# Reading a Nanobody Interface, One Mutant at a Time

The target is an ABM domain-containing protein from Actinomycetota; the sequence may be one domain of it. The binder is a nanobody, a single antibody domain that mostly touches its target through three loops, CDR1 to CDR3. Residues in both chains are numbered sequentially.

Target sequence: MTVVKINAITVPAGQGPELEARFAARFAQGCMGDVDGFLGYELLRPVAGDTRYFVYTRWESDAAFQAWRTDGREAAHCDSSSPQVGTGADLLEFEAIDLAASPAAAAEG

Starting binder sequence: QVKLQESGGGLVQPGGSLRLSCASSVPIFRLDAMGWYRQAPGKQRELVAGIDRGGSTKYADSVKGRFTISRDDAKNTVFLQMNSLTTEDTAVYYCNAALISRLNYYEYWGQGTQVTVSS

Co-folded model of the target and the binder:
């Protein structure tokens, strides 16, 4: 089952453009290209309702995400110090429900 | 954890110069960006100057031509050279660093150093 893992980032007022530029530079490095079970990510800018930026990530399974978290490495050219403590993003976790394959949708078929 | 320590602040007369230093507990080439912000009493904290991993710099309009940000990777230090100071430059100056790691975003702040421009 595909899962969604979101890092919700609180950004101080006026610093959104800097965060966006830094993520764009990191995206250009291609650091997630070889990660098993990773299906991609997007950076979502808040417009209304919530004030946080979301790093929206998709994975083939929770097991793929957990393996990546436990492995602890990015691609070699992207290796960087990992923070141990502090104000990291909140992690939001979801299962993506396949509405076309649900028992209710199949019964209607 | 990244720790940042500012130094070089103090009292200076209008027209004078100061050089601020920010020492990092980790190699600064690992950080995505470093910079200087300032906050005067009763005002919001504002960006003064920034430098990214590639050496590209940016400045607030109010300091362009007077302030220069630079980095010394061997010393793990970022500098802010402040020339032609005016009383409007009086503020606490904060060093800042940003890191993107594992699709997450982290910011680190120093404790600040006071710059006072007064005759």
């Amino acid at each position: 089952m595909t899962v969604v893992k979101i890092n919700a980032i609180t950004v101080p007022a006026g610093q959104g453009p800097e965060l966006e530029a830094r993520f764009a530079a990191r995206f250009a490095q291609g650091c997630m290209g070889d990660v098993d079970g990773f299906l991609g990510y997007e950076l979502l800018r808040p417009v209304a309702g919530d004030t946080r930026y979301f790093v929206y990530t998709r994975w083939e399974s929770d097991a793929a995400f957990q393996a990546w978290r436990t492995d602890g490495r990015e691609a070699a050219h992207c290796d960087s110090s990992s923070p141990q403590v502090g104000t990291g993003a909140d992690l939001l976790e979801f299962e993506a429900i396949d509405l076309a394959a649900s028992p209710a949708a199949a019964a209607e078929g | 954890q990244v720790k940042l320590q500012e130094s070089g602040g103090g009292l200076v007369q209008p027209g004078g110069s100061l050089r601020l230093s920010c020492a990092s507990s980790v190699p600064i080439f690992r950080l995505d960006a470093m910079g200087w912000y300032r906050q005067a009493p009763g005002k919001q904290r504002e960006l003064v100057a920034g430098i990214d991993r590639g050496g590209s710099t940016k400045y607030a309009d109010s300091v362009k031509g007077r302030f220069t940000i630079s980095r010394d990777d061997a010393k793990n230090t970022v500098f802010l050279q402040m020339n032609s100071l005016t009383t409007e430059d009086t503020a606490v100056y904060y060093c800042n660093a940003a890191l993107i790691s594992r699709l997450n975003y982290y910011e680190y702040w120093g404790q600040g150093t006071q710059v006072t421009v007064s005759s």

The site centers on a target helix that offers both charge (Glu18, Arg22, Arg26) and greasy surface (Leu19, Phe23). Strand residues such as Asn7, Ile9 and Tyr41 lie alongside, and loops around Met32, Asp71 and Gly86 complete it. Every structure and every outcome here comes from a computer model; nothing has been measured. Each mutant is built on the current lead, the best design so far, which at first is the starting binder.

## 1. Arg53, Leu103 and Tyr105

Problem: Does the mutant with serine in place of Arg53 (CDR2), tyrosine in place of Leu103 and histidine in place of Tyr105 (both CDR3) bind the target less well than the current lead?

Solution: Yes, far less well, by prediction, so the lead stays. In the lead, Leu103 packs on the target's Met32, Phe38 and Tyr41, while Tyr105 packs on Ile9, Leu19, Arg22 and Phe23 and hydrogen-bonds to Arg22. Arg53 sits near Arg26, a like charge. The model finds no reliable pose for the mutant. Perhaps the more polar histidine suits the greasy pocket poorly, but three edits share the result.

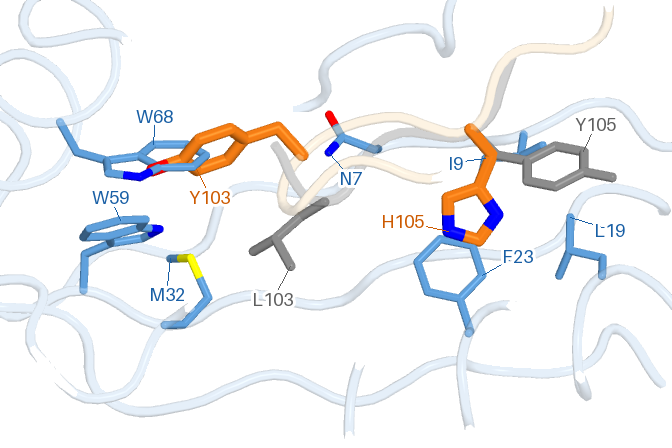
Tyrosine in place of Leu103 and histidine in place of Tyr105, laid onto the earlier pose near target Asn7, Ile9, Leu19 and Phe23; old side chains are gray, new ones orange and target residues blue. These views use one predicted model apiece and draw its polar contacts as dashes; the description keeps to bonds found in a majority of the models.

## 2. Ala33, Arg102 and Tyr106

Problem: Could glycine in place of Ala33 (CDR1), lysine in place of Arg102 and serine in place of Tyr106 (both CDR3) cost the binder some of its predicted grip on the target?

Solution: No, the predicted grip tightens, and this mutant becomes the current lead. Lys102 still uses its side chain to hydrogen-bond to the target's backbone, now at Trp68 and Asp71 instead of Trp68 and Arg69, and it packs on Trp68 and Val85. Yet Gly33 hardly meets Arg22, Ser106 loses the packing on Gly88, and Asn104 loses a hydrogen bond to the backbone of Ala89. The contacts don't explain the gain.

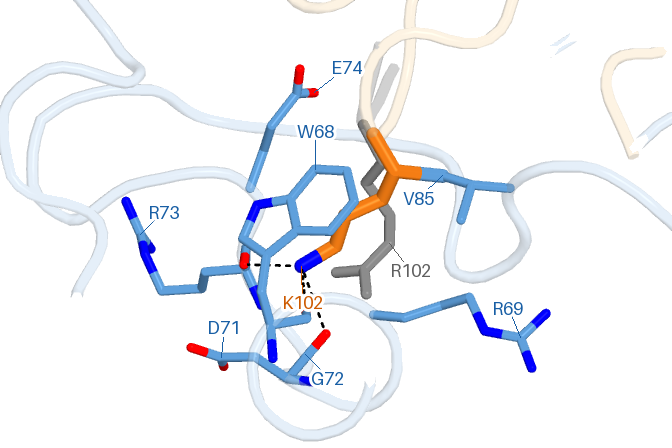
Lysine in place of Arg102, near target Trp68, Asp71, Glu74 and Val85.

## 3. Phe29 and Tyr105

Problem: After the edits to tyrosine in place of Phe29 (CDR1) and threonine in place of Tyr105 (CDR3), is predicted binding to the target going down?

Solution: Yes, it goes down a long way, and the lead is unchanged. Phe29 has no steady contact with the target. Tyr105 packs on the target's Ile9, Leu19 and Phe23 and hydrogen-bonds to Arg22. The mutant has no dependable pose to compare. Threonine is small and has no ring, so a likely reason is that it fills this pocket poorly.

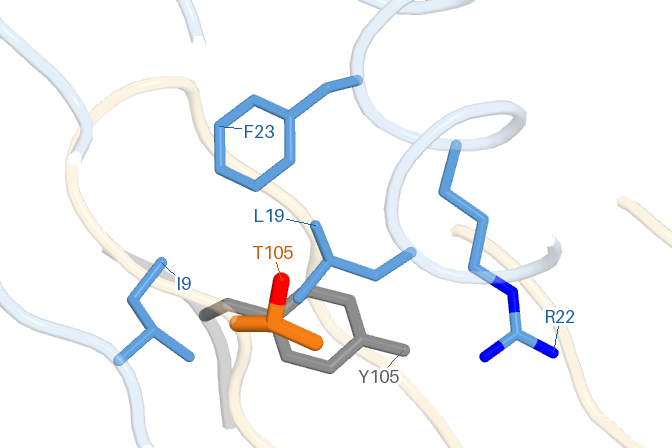
Threonine in place of Tyr105, laid onto the earlier pose beside target Ile9, Leu19, Arg22 and Phe23.

## 4. Lys58, Ala98 and Lys102

Problem: True or false: glutate in place of Lys58 (CDR2), glycine in place of Ala98 and proline in place of Lys102 (both CDR3) would boost the binder's predicted affinity for the target.

Solution: False; predicted affinity drops sharply, and the lead stays. Lys58 lies close to the target's Glu18, Ala98 packs on Arg22, and the Lys102 side chain hydrogen-bonds to the backbone of Trp68 and Asp71. The model cannot place the mutant with confidence. Glutamate would put a second negative charge near Glu18, and proline has no side-chain group for hydrogen bonding; either may contribute.

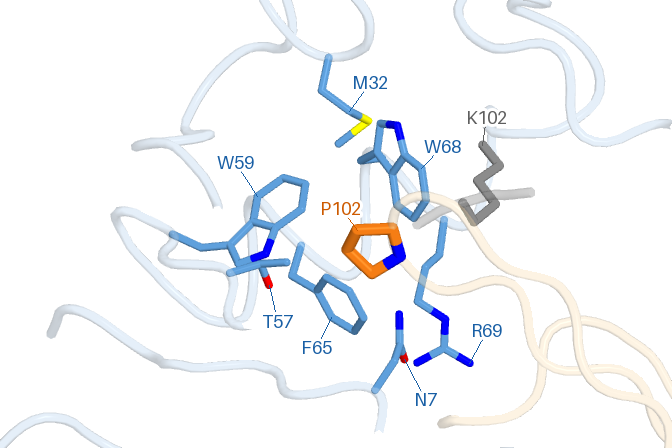
Proline in place of Lys102, near target Trp68, Arg69, Met32 and Trp59.

## 5. Ala98, Ser101 and Lys102

Problem: Does the mutant with aspartate in place of Ala98, threonine in place of Ser101 and valine in place of Lys102, all in CDR3, bind the target less well than the current lead?

Solution: Yes, much less well in the model, and the lead holds. Ala98 packs on the target's Arg22, and Ser101 only grazes Glu74, Ser82 and Val85. Lys102 is the busiest of the three, with hydrogen bonds to the backbone of Trp68 and Asp71. No trustworthy pose emerges for the mutant. Valine's side chain cannot hydrogen-bond, which may be part of the cause.

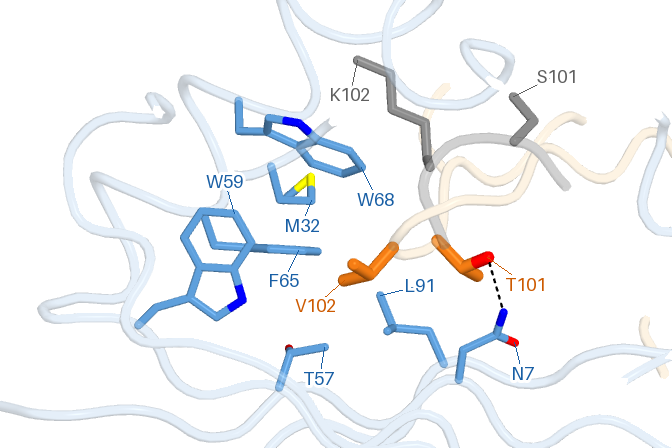
Valine in place of Lys102 and threonine in place of Ser101, near target Trp68, Met32 and Trp59.

## 6. Val26 and Ala98

Problem: Could isoleucine in place of Val26 (CDR1) and asparagine in place of Ala98 (CDR3) loosen the binder's predicted grip on the target?

Solution: No, the predicted grip improves, and this mutant is the new current lead. Residue 26 has no steady target contact before or after. Asn98 keeps the packing on the target's Arg22 and adds a hydrogen bond to Glu18, which alanine's side chain cannot make. That bond may help, even though Asp32 loses its packing on Arg26 and Tyr105 its hydrogen bond to Arg22.

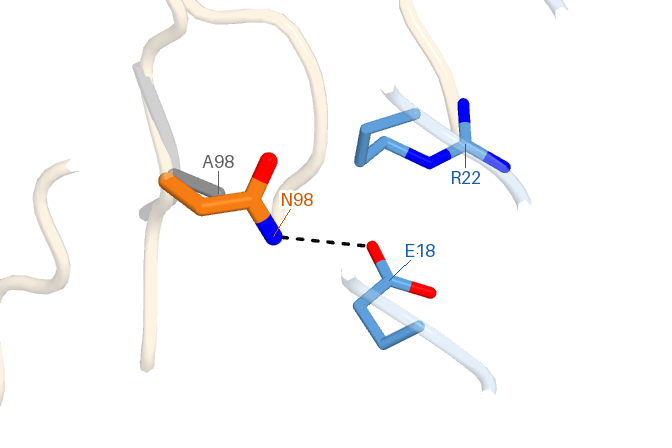
Asparagine in place of Ala98, near target Glu18 and Arg22.

## 7. Leu99 and Ser106

Problem: With tyrosine in place of Leu99 and threonine in place of Ser106, both in CDR3, is binding to the target predicted to go down?

Solution: No, it stays about level, so the mutant is not carried forward. Tyr99 packs on the target's Pro83, where Leu99 only brushes Arg26, and Lys102 gains packing on Glu74. Against that, Thr106 lacks the hydrogen bond Ser106 makes to the backbone of Gly86, and Asp32 no longer packs on Arg22. Gains and losses may roughly cancel.

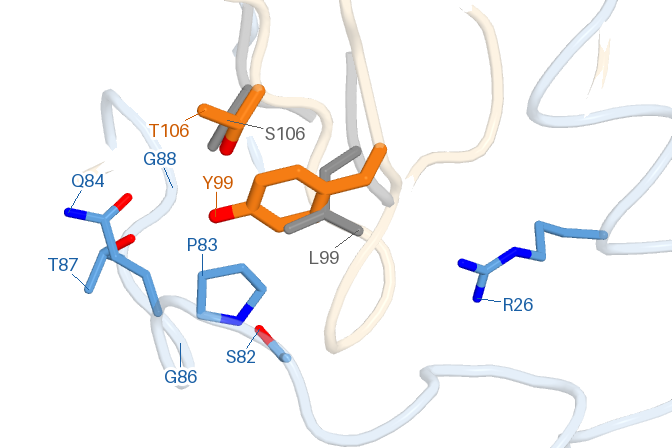
Tyrosine in place of Leu99 and threonine in place of Ser106, near target Arg26, Pro83 and Gly86.

## 8. Asp52 and Asn96

Problem: True or false: asparagine in place of Asp52 (CDR2) and phenylalanine in place of Asn96 (CDR3) would raise the binder's predicted affinity for the target.

Solution: False; predicted affinity falls heavily, and the lead remains. Phe96 gains packing on the target's Pro12 and Gln15, where Asn96 has no steady contact. But Asp52 has a salt bridge with Arg22, which neutral asparagine cannot form, and Asn98 loses its contacts with Glu18 and Arg22. The lost charge pairing is a plausible reason, though the two edits are not separated.

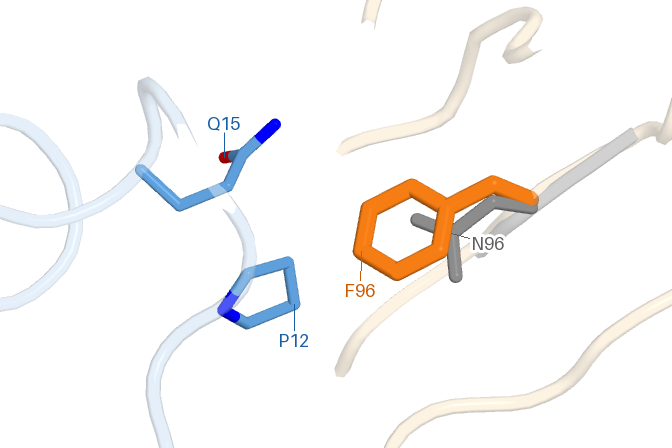
Phenylalanine in place of Asn96, with the old binder laid onto the new pose, near target Pro12 and Gln15.

## 9. Asp32, Arg53 and Lys102

Problem: Does the mutant with tryptophan in place of Asp32 (CDR1), glutamate in place of Arg53 (CDR2) and tyrosine in place of Lys102 (CDR3) bind less well than the current lead?

Solution: Yes, far less well, the model predicts, and the lead stays. Asp32 forms a salt bridge with the target's Arg26 and packs on Arg22. Arg53 has its like charge near Arg26, and Lys102 hydrogen-bonds to the backbone of Trp68 and Asp71. The mutant's pose is too uncertain to read. Uncharged tryptophan cannot replace the salt bridge, one possible reason among three edits.

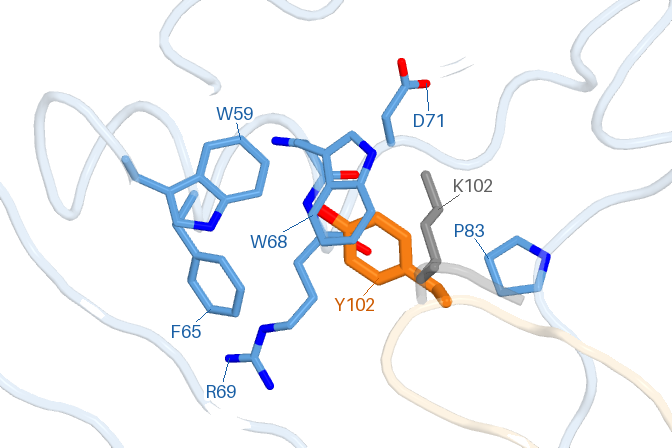
Tyrosine in place of Lys102, laid onto the earlier pose near target Trp68, Arg69 and Asp71.

## 10. Arg53 and Tyr105

Problem: Could aspartate in place of Arg53 (CDR2) and phenylalanine in place of Tyr105 (CDR3) cost the binder some of its predicted grip?

Solution: Yes, a great deal of it, and the lead is kept. Tyr105 packs on the target's Ile9, Leu19, Arg22 and Phe23, and phenylalanine differs from it only by lacking the hydroxyl. Aspartate even removes a like charge near Arg26. No firm pose is predicted, and the lead's contacts do not explain so large a fall.

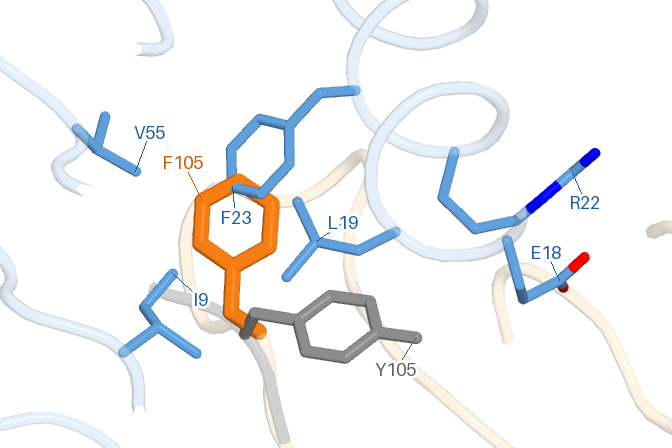
Phenylalanine in place of Tyr105, laid onto the earlier pose near target Ile9, Leu19, Arg22 and Phe23.

## 11. Leu99 and Tyr105

Problem: After isoleucine in place of Leu99 and leucine in place of Tyr105, both in CDR3, is predicted binding to the target going down?

Solution: Yes, it goes far down, and the lead does not change. Leu99 only grazes the target's Arg26, whereas Tyr105 packs on Ile9, Leu19, Arg22 and Phe23. The mutant gives no pose worth trusting. Leucine is greasy but has no aromatic ring, so greasiness alone may not be enough here.

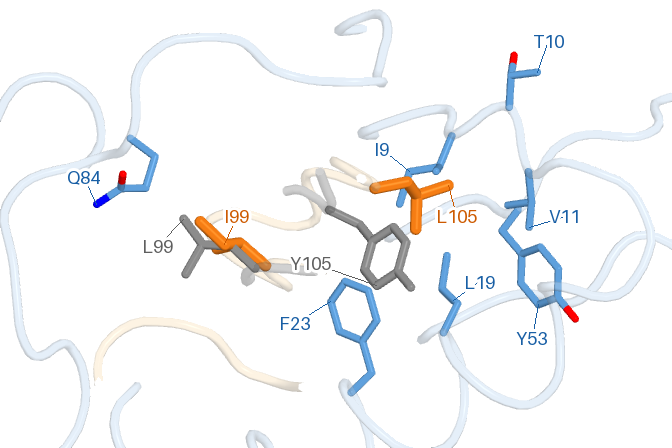
Leucine in place of Tyr105 and isoleucine in place of Leu99, laid onto the earlier pose near target Ile9, Leu19 and Phe23.

## 12. Arg30 and Lys58

Problem: True or false: threonine in place of Arg30 (CDR1) and isoleucine in place of Lys58 (CDR2) would boost predicted affinity for the target.

Solution: False; predicted affinity goes down by a wide margin, and the lead stands. Arg30 touches the target's Ser80 only lightly, and Thr30 touches Ser81 just as lightly. Lys58 has a salt bridge with Glu18; Ile58 merely skims it. Losing that charge pair is the likelier reason, though the edits come together.

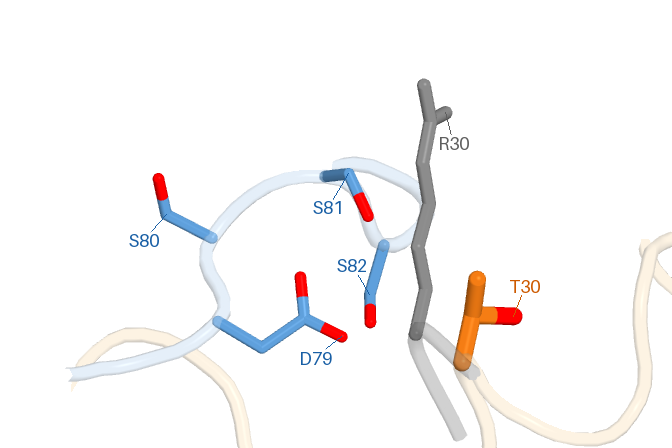
Threonine in place of Arg30, near target Ser80 and Ser81.

## 13. Arg53 and Ile100

Problem: Does the mutant with asparagine in place of Arg53 (CDR2) and threonine in place of Ile100 (CDR3) bind the target less well than the current lead?

Solution: Yes, far less well, as predicted, and the lead remains. Ile100 packs on the target's Arg22, Phe23 and Arg26, and its backbone hydrogen-bonds to Arg26. Arg53 again sits near Arg26. The mutant has no settled pose. Threonine is more polar and offers less greasy surface, which may weaken the packing.

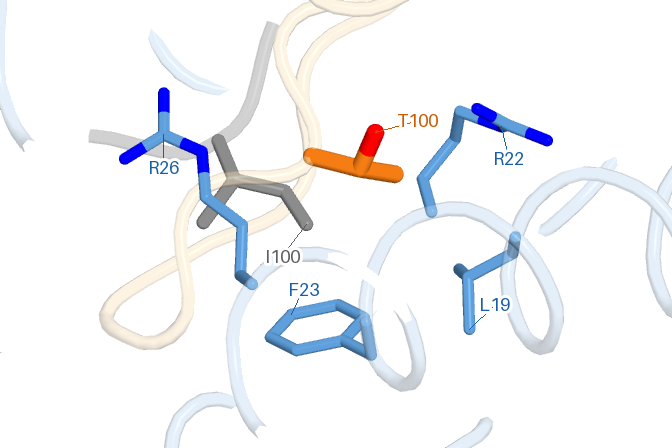
Threonine in place of Ile100, laid onto the earlier pose near target Arg22, Phe23 and Arg26.

## 14. Asn98, Tyr105 and Ser106

Problem: Could glycine in place of Asn98, tryptophan in place of Tyr105 and phenylalanine in place of Ser106, all in CDR3, weaken the predicted grip?

Solution: Yes, severely, and the lead is retained. Asn98 hydrogen-bonds to the target's Glu18 and packs on Arg22; glycine has no side chain to do either. Tyr105 fills its usual pocket, and Ser106 hydrogen-bonds to the backbone of Gly86. The mutant's placement is unreliable. Tryptophan may also be too bulky for the pocket, but the edits cannot be told apart.

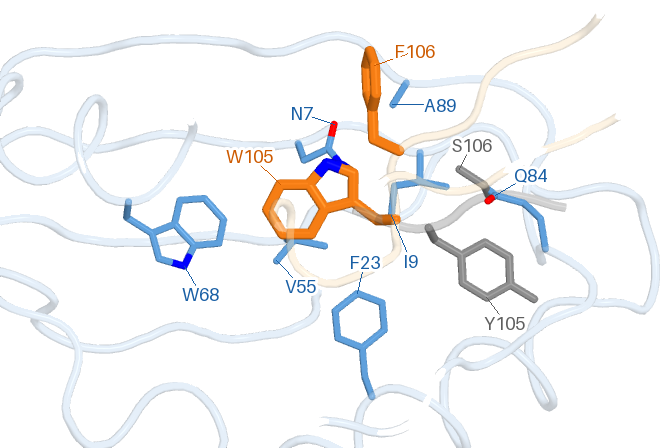
Tryptophan in place of Tyr105 and phenylalanine in place of Ser106, near target Ile9, Phe23 and Gln84.

## 15. Ser101 and Ser106

Problem: When valine takes the place of Ser101 and tyrosine the place of Ser106, both in CDR3, is binding to the target predicted to drop?

Solution: No, it rises instead, and this mutant becomes the current lead. Residue 101 has no steady target contact either way. Tyr106 gives up the serine's hydrogen bond to the backbone of Gly86 and packs on the target's Val85. The larger aromatic surface may help, but the edits are not tested apart.

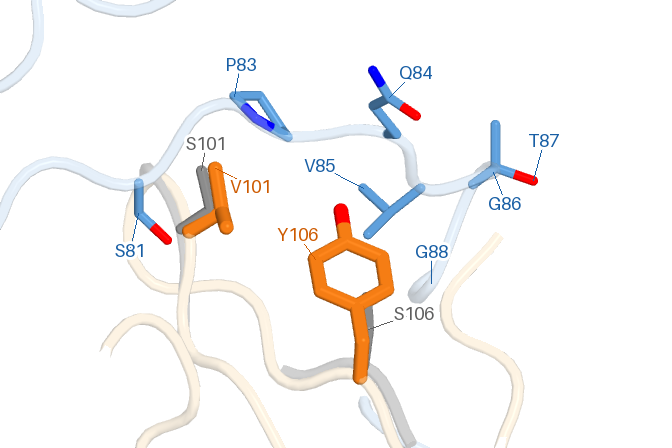
Tyrosine in place of Ser106 and valine in place of Ser101, near target Val85 and Gly86.

## 16. Asp32 and Lys102

Problem: True or false: tyrosine in place of Asp32 (CDR1) and valine in place of Lys102 (CDR3) would increase predicted affinity for the target.

Solution: False; predicted affinity falls far, and the lead stays. Asp32 holds its salt bridge with the target's Arg26, and the Lys102 side chain hydrogen-bonds to the backbone of Trp68 and Asp71. The model gives no clear pose for the mutant. Neither new side chain carries a charge, so both anchors are probably lost.

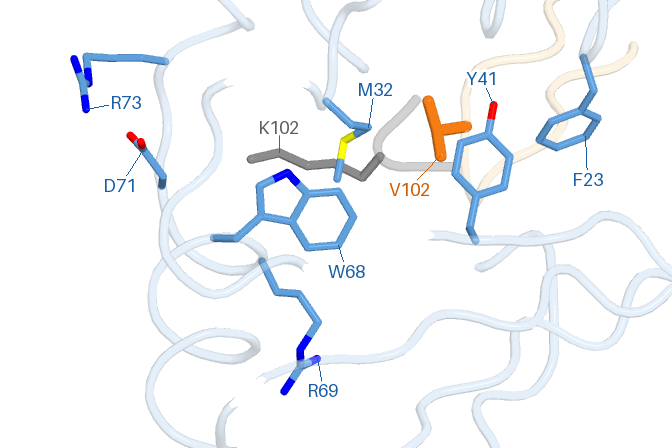
Valine in place of Lys102, laid onto the earlier pose near target Trp68, Arg69 and Asp71.

## 17. Leu103, Tyr105 and Glu107

Problem: Does the mutant with lysine in place of Leu103, histidine in place of Tyr105 and leucine in place of Glu107, all in CDR3, bind less well than the current lead?

Solution: Yes, very much less well by prediction, and the lead holds. Leu103 packs on the target's Met32, Phe38, Tyr41 and Trp68, a poor setting for a charged lysine. Tyr105 is in its pocket, while Glu107 only lightly meets Pro12 and Gln15. No credible pose results, and the charge at 103 is one likely reason.

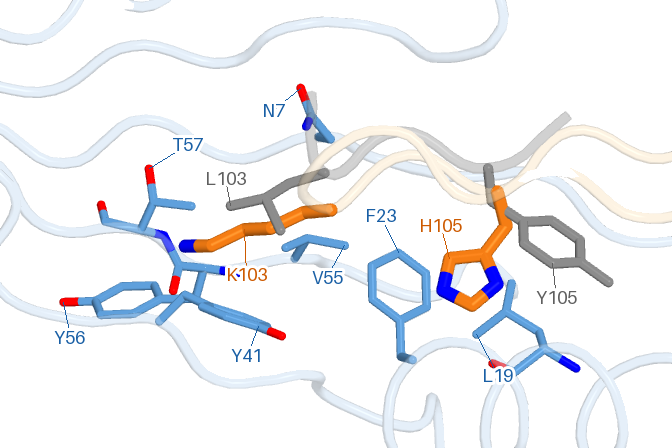
Lysine in place of Leu103 and histidine in place of Tyr105, laid onto the earlier pose near target Asn7, Leu19, Phe23 and Tyr41.

## 18. Asn104 and Tyr105

Problem: Could methionine in place of Asn104 and histidine in place of Tyr105, both in CDR3, cost the binder some of its predicted grip?

Solution: Yes, a large part of it, and the lead is unchanged. Asn104 packs on the target's Asn7, and Tyr105 on Ile9, Leu19, Arg22 and Phe23. The mutant's pose stays unresolved. Histidine is smaller and more polar than tyrosine, which may suit the pocket less, but the change at 104 could matter too.

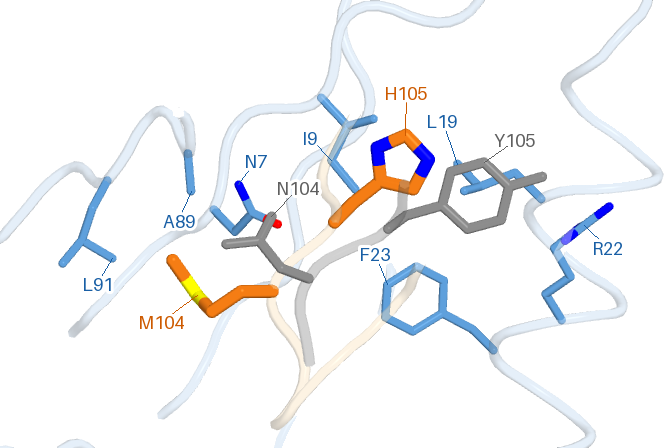
Histidine in place of Tyr105 and methionine in place of Asn104, near target Asn7, Ile9, Leu19 and Phe23.

## The best design

The mutant from problem 15 remains the overall best, predicted to bind far better than the starting binder. It differs from the start by Ile26, Gly33, Asn98, Val101 and Lys102; Tyr106 is back to its original identity.

Final binder sequence: QVKLQESGGGLVQPGGSLRLSCASSIPIFRLDGMGWYRQAPGKQRELVAGIDRGGSTKYADSVKGRFTISRDDAKNTVFLQMNSLTTEDTAVYYCNANLIVKLNYYEYWGQGTQVTVSS

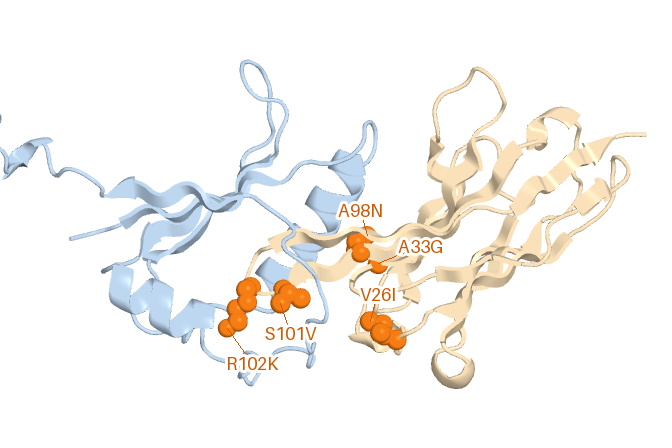
The whole final complex, with the target pale blue, the binder pale orange and the side chains that differ from the start as orange spheres.

## What this target wants from a binder

The predictions favor a CDR3 that does most of the work. At 105 they favor tyrosine against the target's Ile9, Leu19, Arg22 and Phe23: histidine, threonine, phenylalanine, leucine and tryptophan all fare far worse, though always alongside other edits. Greasy side chains suit 100 and 103. At 102, a long, positively charged side chain reaches the target's backbone near Trp68; proline, valine and tyrosine come only in mutants that fall far. Asparagine at 98 appears useful beside Glu18 and Arg22.

Charge pairing matters around the helix. The predictions favor keeping an acid at 32 for Arg26, an acid at 52 for Arg22 and a base at 58 for Glu18, and avoiding edits that neutralize or reverse them.

Two positions call for caution. Arg53 looks unfavorable near Arg26, yet every mutant that replaces it does far worse; since other edits always come along, its role stays open. Position 106 seems more forgiving, as serine, threonine and tyrosine all appear in designs that hold level or improve.